# Side-chain changes in an antibody Fv against a DUF433 protein

The target is a bacterial DUF433 domain-containing protein.

Target sequence: MSTERFQPTEHPHVDKILGASGIWQAVIKGTYVRVWALVGCHKRGMDEWEILRGFPTITAAQLCDALSYYNDHKDEIEAFIEKNERAYDGLLNEEQEVKT

Starting Fv, with heavy and light chains each numbered sequentially: VH: QVQLVQSGAEVRKPGASVKVSCKASGDSLYYYTISWVRQAPGQGLEWMGSIIIFTRTTAYAQKFQGRVTITADESTSTAYMELSSLRSEDTAIYYCARSTIKSLYFGSWGKGTLVTVSS VL: DIQMTQSPSTLSASIGDRVTITCRASEGIRNYLAWYQQKPGKAPKLLIYKASKLQSGAPSRFSGSGSGTDFTLTISSLQPDDFATYYCQQVYNWPLTFGGGTKLEIK

Here is the predicted structure of the unmutated complex.
Amino acid sequence: MSTERFQPTEHPHVDKILGASGIWQAVIKGTYVRVWALVGCHKRGMDEWEILRGFPTITAAQLCDALSYYNDHKDEIEAFIEKNERAYDGLLNEEQEVKT
Amino acid sequence: QVQLVQSGAEVRKPGASVKVSCKASGDSLYYYTISWVRQAPGQGLEWMGSIIIFTRTTAYAQKFQGRVTITADESTSTAYMELSSLRSEDTAIYYCARSTIKSLYFGSWGKGTLVTVSS
Amino acid sequence: DIQMTQSPSTLSASIGDRVTITCRASEGIRNYLAWYQQKPGKAPKLLIYKASKLQSGAPSRFSGSGSGTDFTLTISSLQPDDFATYYCQQVYNWPLTFGGGTKLEIK
């Protein structure tokens, strides 16, 4: 396992993780579920049940705390969402060919 | 367009283990869910388990809990399924399939790996 | 676990027939249902997703309907290429589960 460093935040279910890229990211404590991925799903209209089904290791309380963290750290999370626009294909799309 | 390339056919004796690979070509597996589905001769499809590589999360069917291990290596875009304590009833074709996290529909399938367990 | 019951298990039909295959879930799954087609010696292929949406590249003679617990796959005019085994699958909740399959044979 890589040597990853974790740092707590003021949100009890949210830690920061330092990955191999040298960039700190907010995650659900005890998991590799990124807060930006949860927030991105929420902003695109997925309801709580859809999100929890797609990320089965987290709880409703953890999801709520991630959304709360977002409200306290909007610029941080929005920057990650924008940077990871292509990742959304794997997170959100149906398994079908892109129409173009 | 992703292609899922699976490892070749395997023959094992009862009690052994087998590890089947599933490599993505043309795209990454990182932001996807990889599922393993088996089909015994003349039988239907049976979901064994899945891995969400992005979050390092696994889920297993209860029937296989304790015997199946699903892993992935992002650097090679390869997922693995290992089945231990093999029995003759484990003779089957083992498929990998890819889905998104939202939809979980198996939109891309490997061609299958025949595993034969014979005494 | 959500059990998926397909019927019939085997169906004999002639080219040009309208064919209907059914799938019932043991509890409500909204529209989180897929249909797969599998030919002998080949991997399954996604045909219908979200109960009623036709996968890219699938023939328009295939349609799906239903929600909740009762679902159907319909082939409006059976073609030679359609003789295969069909599986439904719920993707509503873990564990993901398949129906037992319906083998569509030439009459």

All structures and binding effects described here are computed predictions and, however plausible, have not been measured.

## 1. Heavy S103K

Heavy S103, in CDR-H3, packs against target E94. With lysine here, the mutant ranks worse than its parent, the starting Fv, and is discarded. The lysine only grazes E94 and forms no salt bridge. Heavy F54 also loses contacts with target R34 and W36, and heavy Y32 with target G90, suggesting that the longer side chain unsettles neighbouring loops.

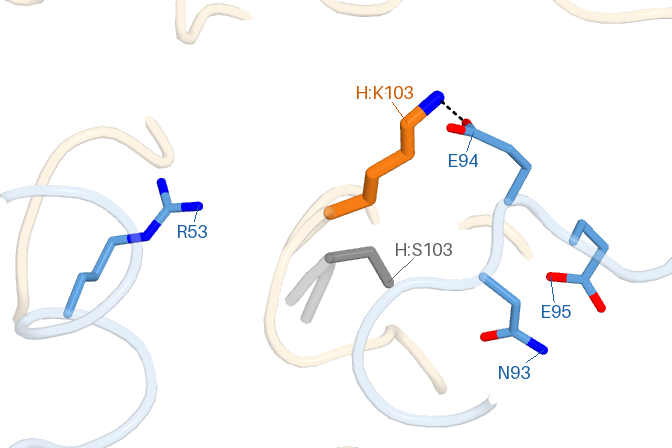
Heavy S103K is shown with the old side chain in gray, the new one in orange and target R53, N93, E94 and E95 in blue. In every panel, a dashed line is a polar contact in that particular model; the text follows the consensus of the predictions, so the two can differ.

## 2. Heavy T57R

In CDR-H2, heavy T57 rests against target T57. Arginine is predicted to impair binding severely, so the parent stays. The mutant cannot be placed reliably on the target, leaving the cause uncertain, although a long, charged side chain may fit poorly here.

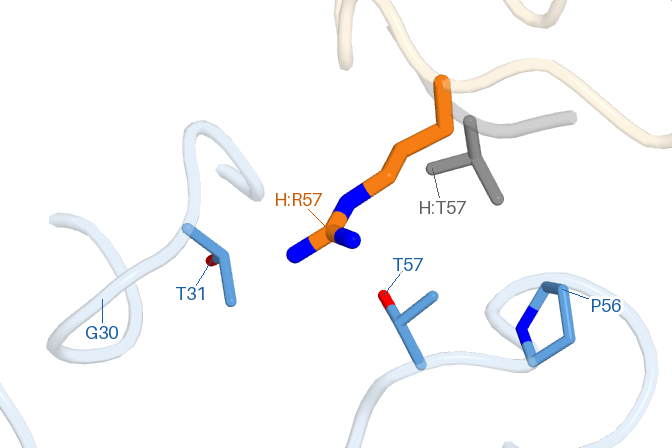
Heavy T57R is shown with target G30, T31, P56 and T57.

## 3. Heavy S99P/light Y49N

Heavy S99 in CDR-H3 grazes target E95, while the framework residue light Y49 packs against target E94. The double mutant ranks worse and is dropped. Neither new residue keeps a steady target contact, the Fv shifts, and the losses include the salt bridge from light K50 to target E94. Proline may constrain the loop, or asparagine may be too short to replace the ring; the two effects cannot be separated.

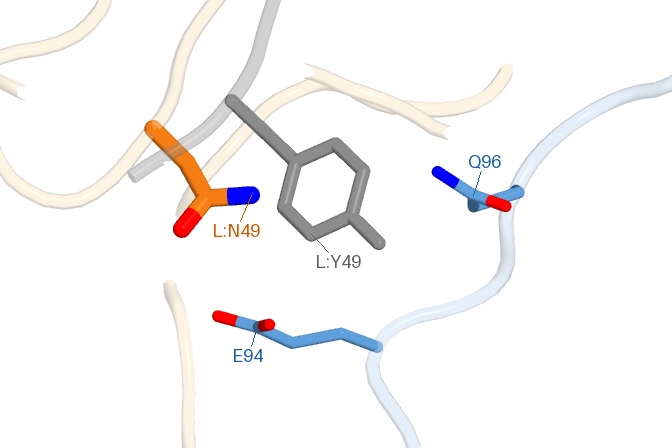
Light Y49N is shown with target E94 and Q96.

## 4. Light Y92I

Light Y92, in CDR-L3, lies against target W49. Isoleucine leaves the ranking essentially unchanged and is not adopted. It still packs against W49, so an aliphatic side chain appears adequate here. Light R30 loses its contacts with target D47 and W49, and heavy F54 its contact with target L91, at no evident net cost.

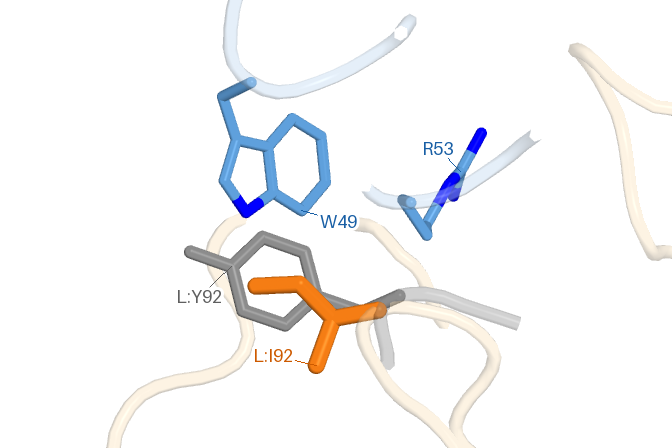
Light Y92I is shown with target W49 and R53.

## 5. Light W94Y

Light W94, also in CDR-L3, donates a hydrogen bond to the backbone of target R53. Tyrosine is predicted to improve binding, and this mutant becomes the parent. The new ring gives up that bond and packs against target P56. Aromatic rings often sit well on proline, which may explain why the exchange is favorable.

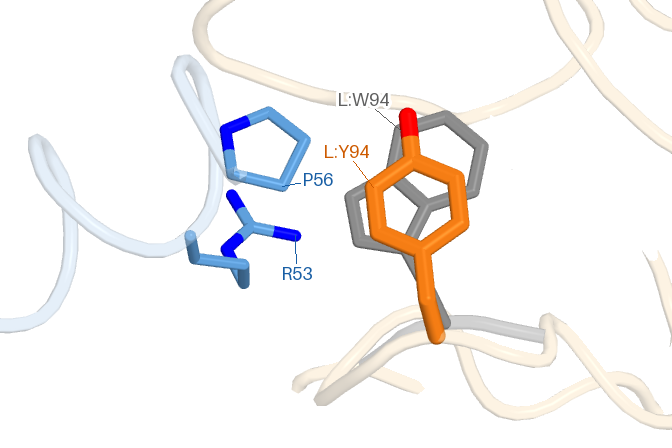
Light W94Y is shown with target R53 and P56.

## 6. Heavy I101V/light R30L

Heavy I101 in CDR-H3 packs among target G54, F55 and L91 and shares a backbone hydrogen bond with L91. Light R30 in CDR-L1 leans on target W49. The mutant ranks far better, and both changes pass into the parent.

Valine keeps the packing and the bond while adding a backbone hydrogen bond to target G90. Light L30 has no steady contact. Nearby, heavy I52 replaces heavy T55 against target F55, and heavy Y30 loses its hydrogen bond to target R34. One carbon fewer may let CDR-H3 settle closer to the target helix, but neither change can be credited alone.

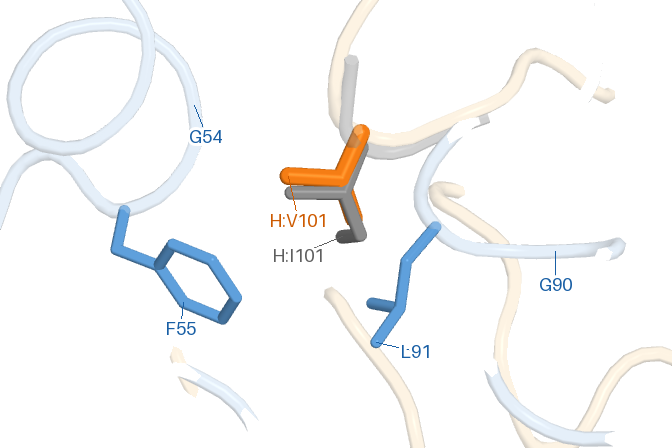
Heavy I101V is shown with target G54, F55, G90 and L91.

## 7. Heavy Y31F/heavy V101L

Heavy Y31 in CDR-H1 contacts target A87. Heavy V101 sits among target G54, F55 and L91, with backbone bonds to G90 and L91. Together the changes are predicted to impair binding greatly, and neither is kept.

Phenylalanine preserves the A87 contact. Leucine reaches target M46 but loses the G90 bond, while heavy S103 and light Y92 lose their backbone hydrogen bonds to target R53. Its larger, differently branched side chain may lift the loop, although a cost from removing the tyrosine hydroxyl is not excluded.

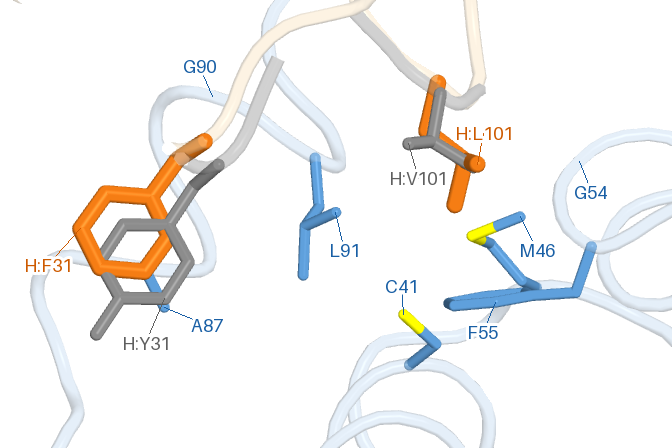
Heavy Y31F/heavy V101L is shown with target M46, G54, F55, A87, G90 and L91.

## 8. Light Y49R/light K50N

In the parent, light Y49 now packs against target Q96 and E97 and hydrogen-bonds to their backbone. Light K50 in CDR-L2 forms salt bridges with target E94 and E97. The mutant ranks about level with the parent, which is retained. Arginine takes over the E94 salt bridge while asparagine only brushes that residue, so moving the positive charge may roughly offset the lost contacts.

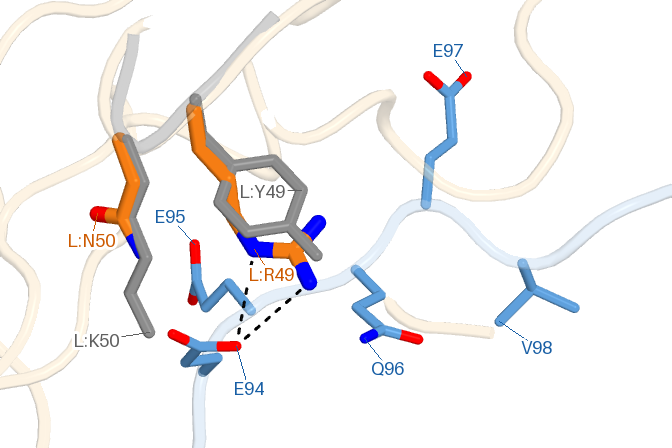
Light Y49R/light K50N is shown with target E94 through V98.

## 9. Heavy V101L/light Q55A

Heavy V101 occupies the patch formed by target G54, F55, G90 and L91, and light Q55 in CDR-L2 packs against target Q96. This mutant ranks far worse and is set aside.

Alanine only skims target V98. Leucine again gains target M46 and loses the G90 bond, and the same two bonds to target R53 disappear. New contacts with target E97, V98 and T100 do not compensate. The recurring pattern points to leucine as a likely cause, though it is not tested alone.

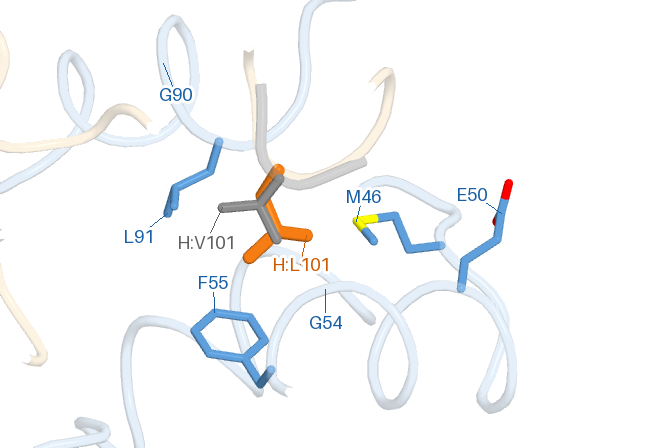
Heavy V101L is shown with target M46, E50, G54, F55, G90 and L91.

## 10. Heavy R56G/heavy K102L

Heavy R56 in CDR-H2 forms a salt bridge with target E4 and both packs against and hydrogen-bonds to target Y32. Heavy K102 in CDR-H3 lies along target M46 and L92, pairs with E94, and bonds through its backbone to R53 and L91. Replacing both is predicted to impair binding severely, and the parent stands. No dependable bound structure emerges. Removing two positive, well-connected side chains is a plausible cause, but their separate shares are unknown.

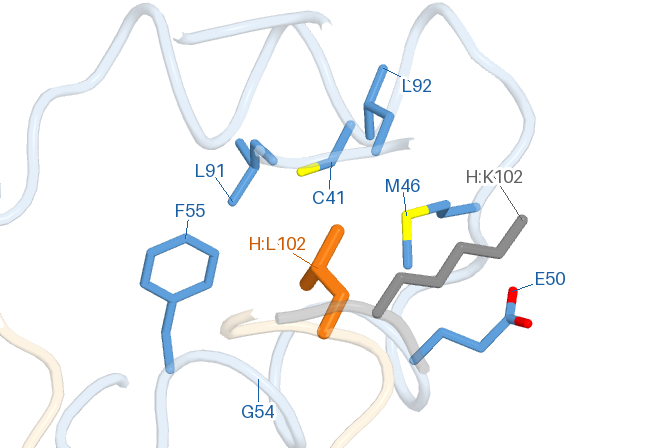
Heavy K102L is shown with target M46, E50, G54, F55, L91 and L92.

## 11. Heavy Y105I/light Y32F

Heavy Y105 in CDR-H3 makes only glancing contact with target Q96, whereas light Y32 in CDR-L1 packs against target W49 and R53. The pair ranks better, giving a new parent. Phenylalanine retains both contacts, suggesting that the hydroxyl is dispensable, and isoleucine just reaches target E97. These nearly unchanged contacts do not explain the gain.

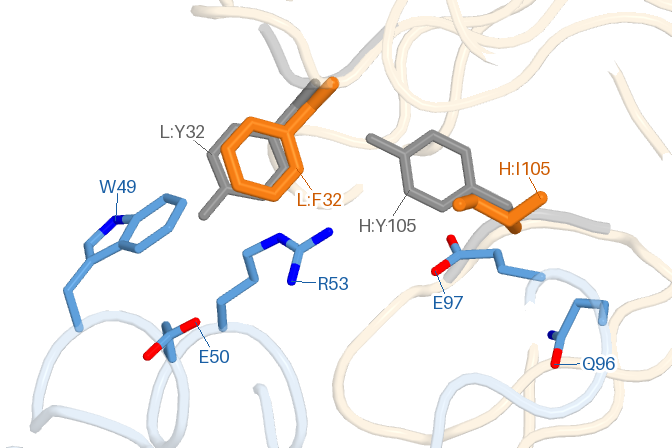
Heavy Y105I/light Y32F is shown with target W49, E50, R53, Q96 and E97.

## 12. Heavy Y32H/heavy S99Y

Heavy Y32 in CDR-H1 rests on target G90, which heavy S99 now touches lightly. The mutant ranks far worse and is not carried forward.

Histidine makes no steady contact, and the new tyrosine only grazes G90. The Fv shifts: heavy R98 gains hydrogen bonds to the target backbone, but heavy T100 moves from target G90 to L92, heavy T57 leaves target P56, and heavy K102 loses its backbone bond to target L91. Lost ring packing, added bulk at the base of CDR-H3, or both may displace the loop.

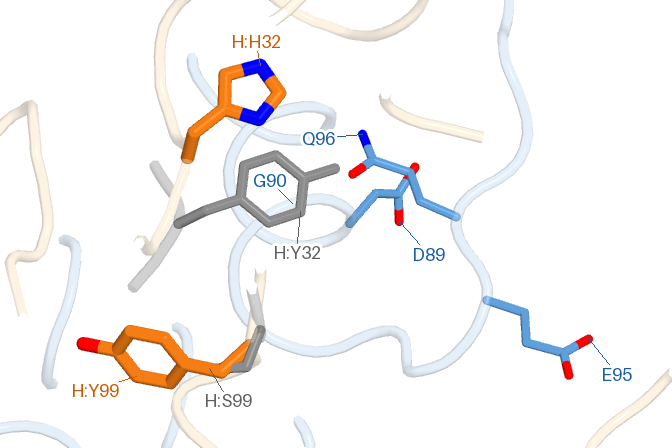
Heavy Y32H/heavy S99Y is shown with target D89, G90, E95 and Q96.

## 13. Light Q55K

Light Q55 now sits just within reach of target Q96 and E97. Lysine is predicted to impair binding sharply, so glutamine stays. The new side chain brushes target E97 and V98 without forming a salt bridge. Such marginal contacts do not account for so large an effect.

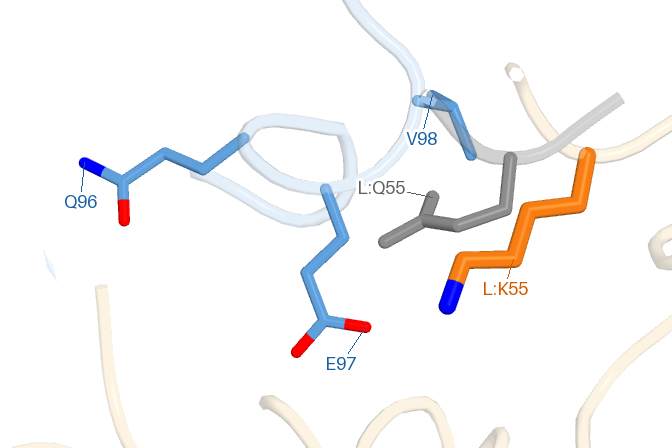
Light Q55K is shown with target Q96, E97 and V98.

## 14. Heavy T57Q

Heavy T57 packs against target P56 and T57 in this parent. Glutamine makes little difference to the ranking and is not kept. It trades P56 for target V33 and F55, and adds a hydrogen bond to its contact with target T57. The site thus seems to tolerate a longer neutral side chain, unlike the arginine tried earlier, without benefiting from the added contacts.

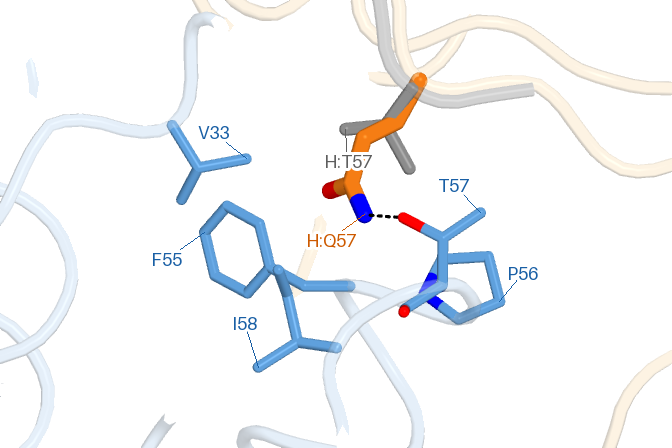
Heavy T57Q is shown with target V33, F55, P56, T57 and I58.

## 15. Heavy I52T/heavy V101H

Heavy I52 in CDR-H2 and heavy V101 both press on target F55, and the valine also engages target G54, G90 and L91. Ranking far worse than the parent, this mutant is discarded. Its position on the target is too uncertain to assign contacts. Both changes bring polar groups to a hydrophobic patch, and histidine adds bulk, either of which could be responsible.

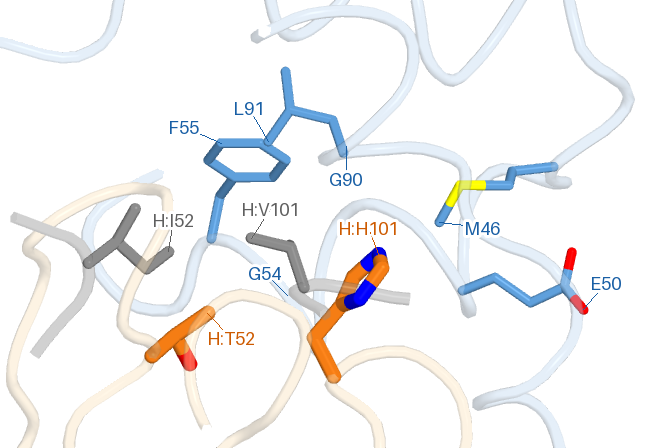
Heavy I52T/heavy V101H is shown with target M46, G54, F55, G90 and L91.

## 16. Light Y49R

Light Y49 makes only slight contact with target E97 in this parent. With arginine here and light K50 left in place, predicted binding is about the same, and the parent is kept. Arginine packs against target E95 and hydrogen-bonds to its backbone, while heavy T100 gains contact with target L92. Contacts this near the target's C terminus may be too mobile or exposed to add much.

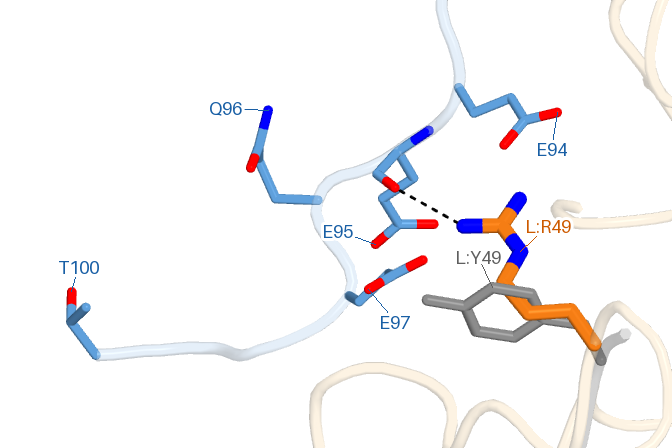
Light Y49R is shown with target E94, E95, Q96, E97 and T100.

## The resulting design

Mutant 11 is the best overall. It carries heavy I101V/Y105I and light R30L/Y32F/W94Y, ranks far better than the starting Fv, and has a confidently predicted interface.

Final sequence: VH: QVQLVQSGAEVRKPGASVKVSCKASGDSLYYYTISWVRQAPGQGLEWMGSIIIFTRTTAYAQKFQGRVTITADESTSTAYMELSSLRSEDTAIYYCARSTVKSLIFGSWGKGTLVTVSS VL: DIQMTQSPSTLSASIGDRVTITCRASEGILNFLAWYQQKPGKAPKLLIYKASKLQSGAPSRFSGSGSGTDFTLTISSLQPDDFATYYCQQVYNYPLTFGGGTKLEIK

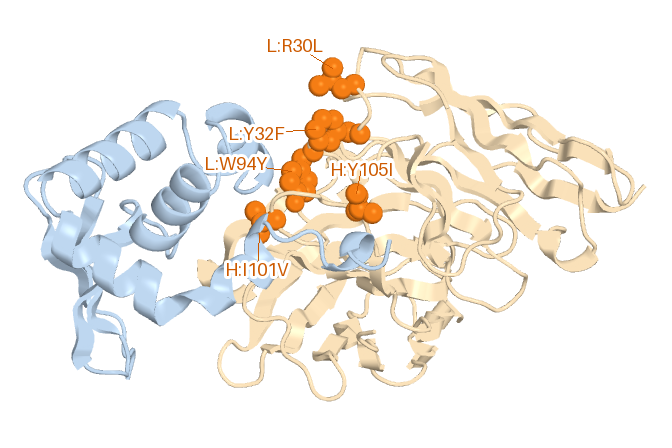
The final complex is shown with the target in pale blue, the Fv in pale orange and the side chains that differ from the start as orange spheres.

## What the predictions favor

The predictions favor a closely seated CDR-H3. A small, β-branched valine at heavy 101 packs against target G54, F55 and L91, while the backbone of heavy 101 to 103 bonds to target G90, L91 and R53. Around it, the best design keeps hydrophobic heavy I52 on target F55, aromatic heavy F54 on target R34, W36, A37 and L91, and heavy Y32 on target G90. It also retains long basic side chains, with heavy R56 at target E4 and Y32, and heavy K102 along target M46 and L92. Support for these assignments comes from modelled contacts and paired changes.

On the light chain, the favored residues are tyrosine at 94 against target P56, an aromatic ring at 32 against target W49 and R53, and an aromatic or aliphatic side chain at 92. A positive charge at light 49 or 50 can pair with target E94.

The predictions disfavor leucine at heavy 101, polar changes around target F55, arginine at heavy 57, and the joint loss of heavy R56 and K102. Both pairs that alter heavy S99 shift the Fv and rank below their parents. Lysine at heavy 103 or light 55 is also disfavored, despite the nearby target glutamates. Preserving the backbone hydrogen bonds of CDR-H3 appears to matter more than adding contacts at the edge of the interface.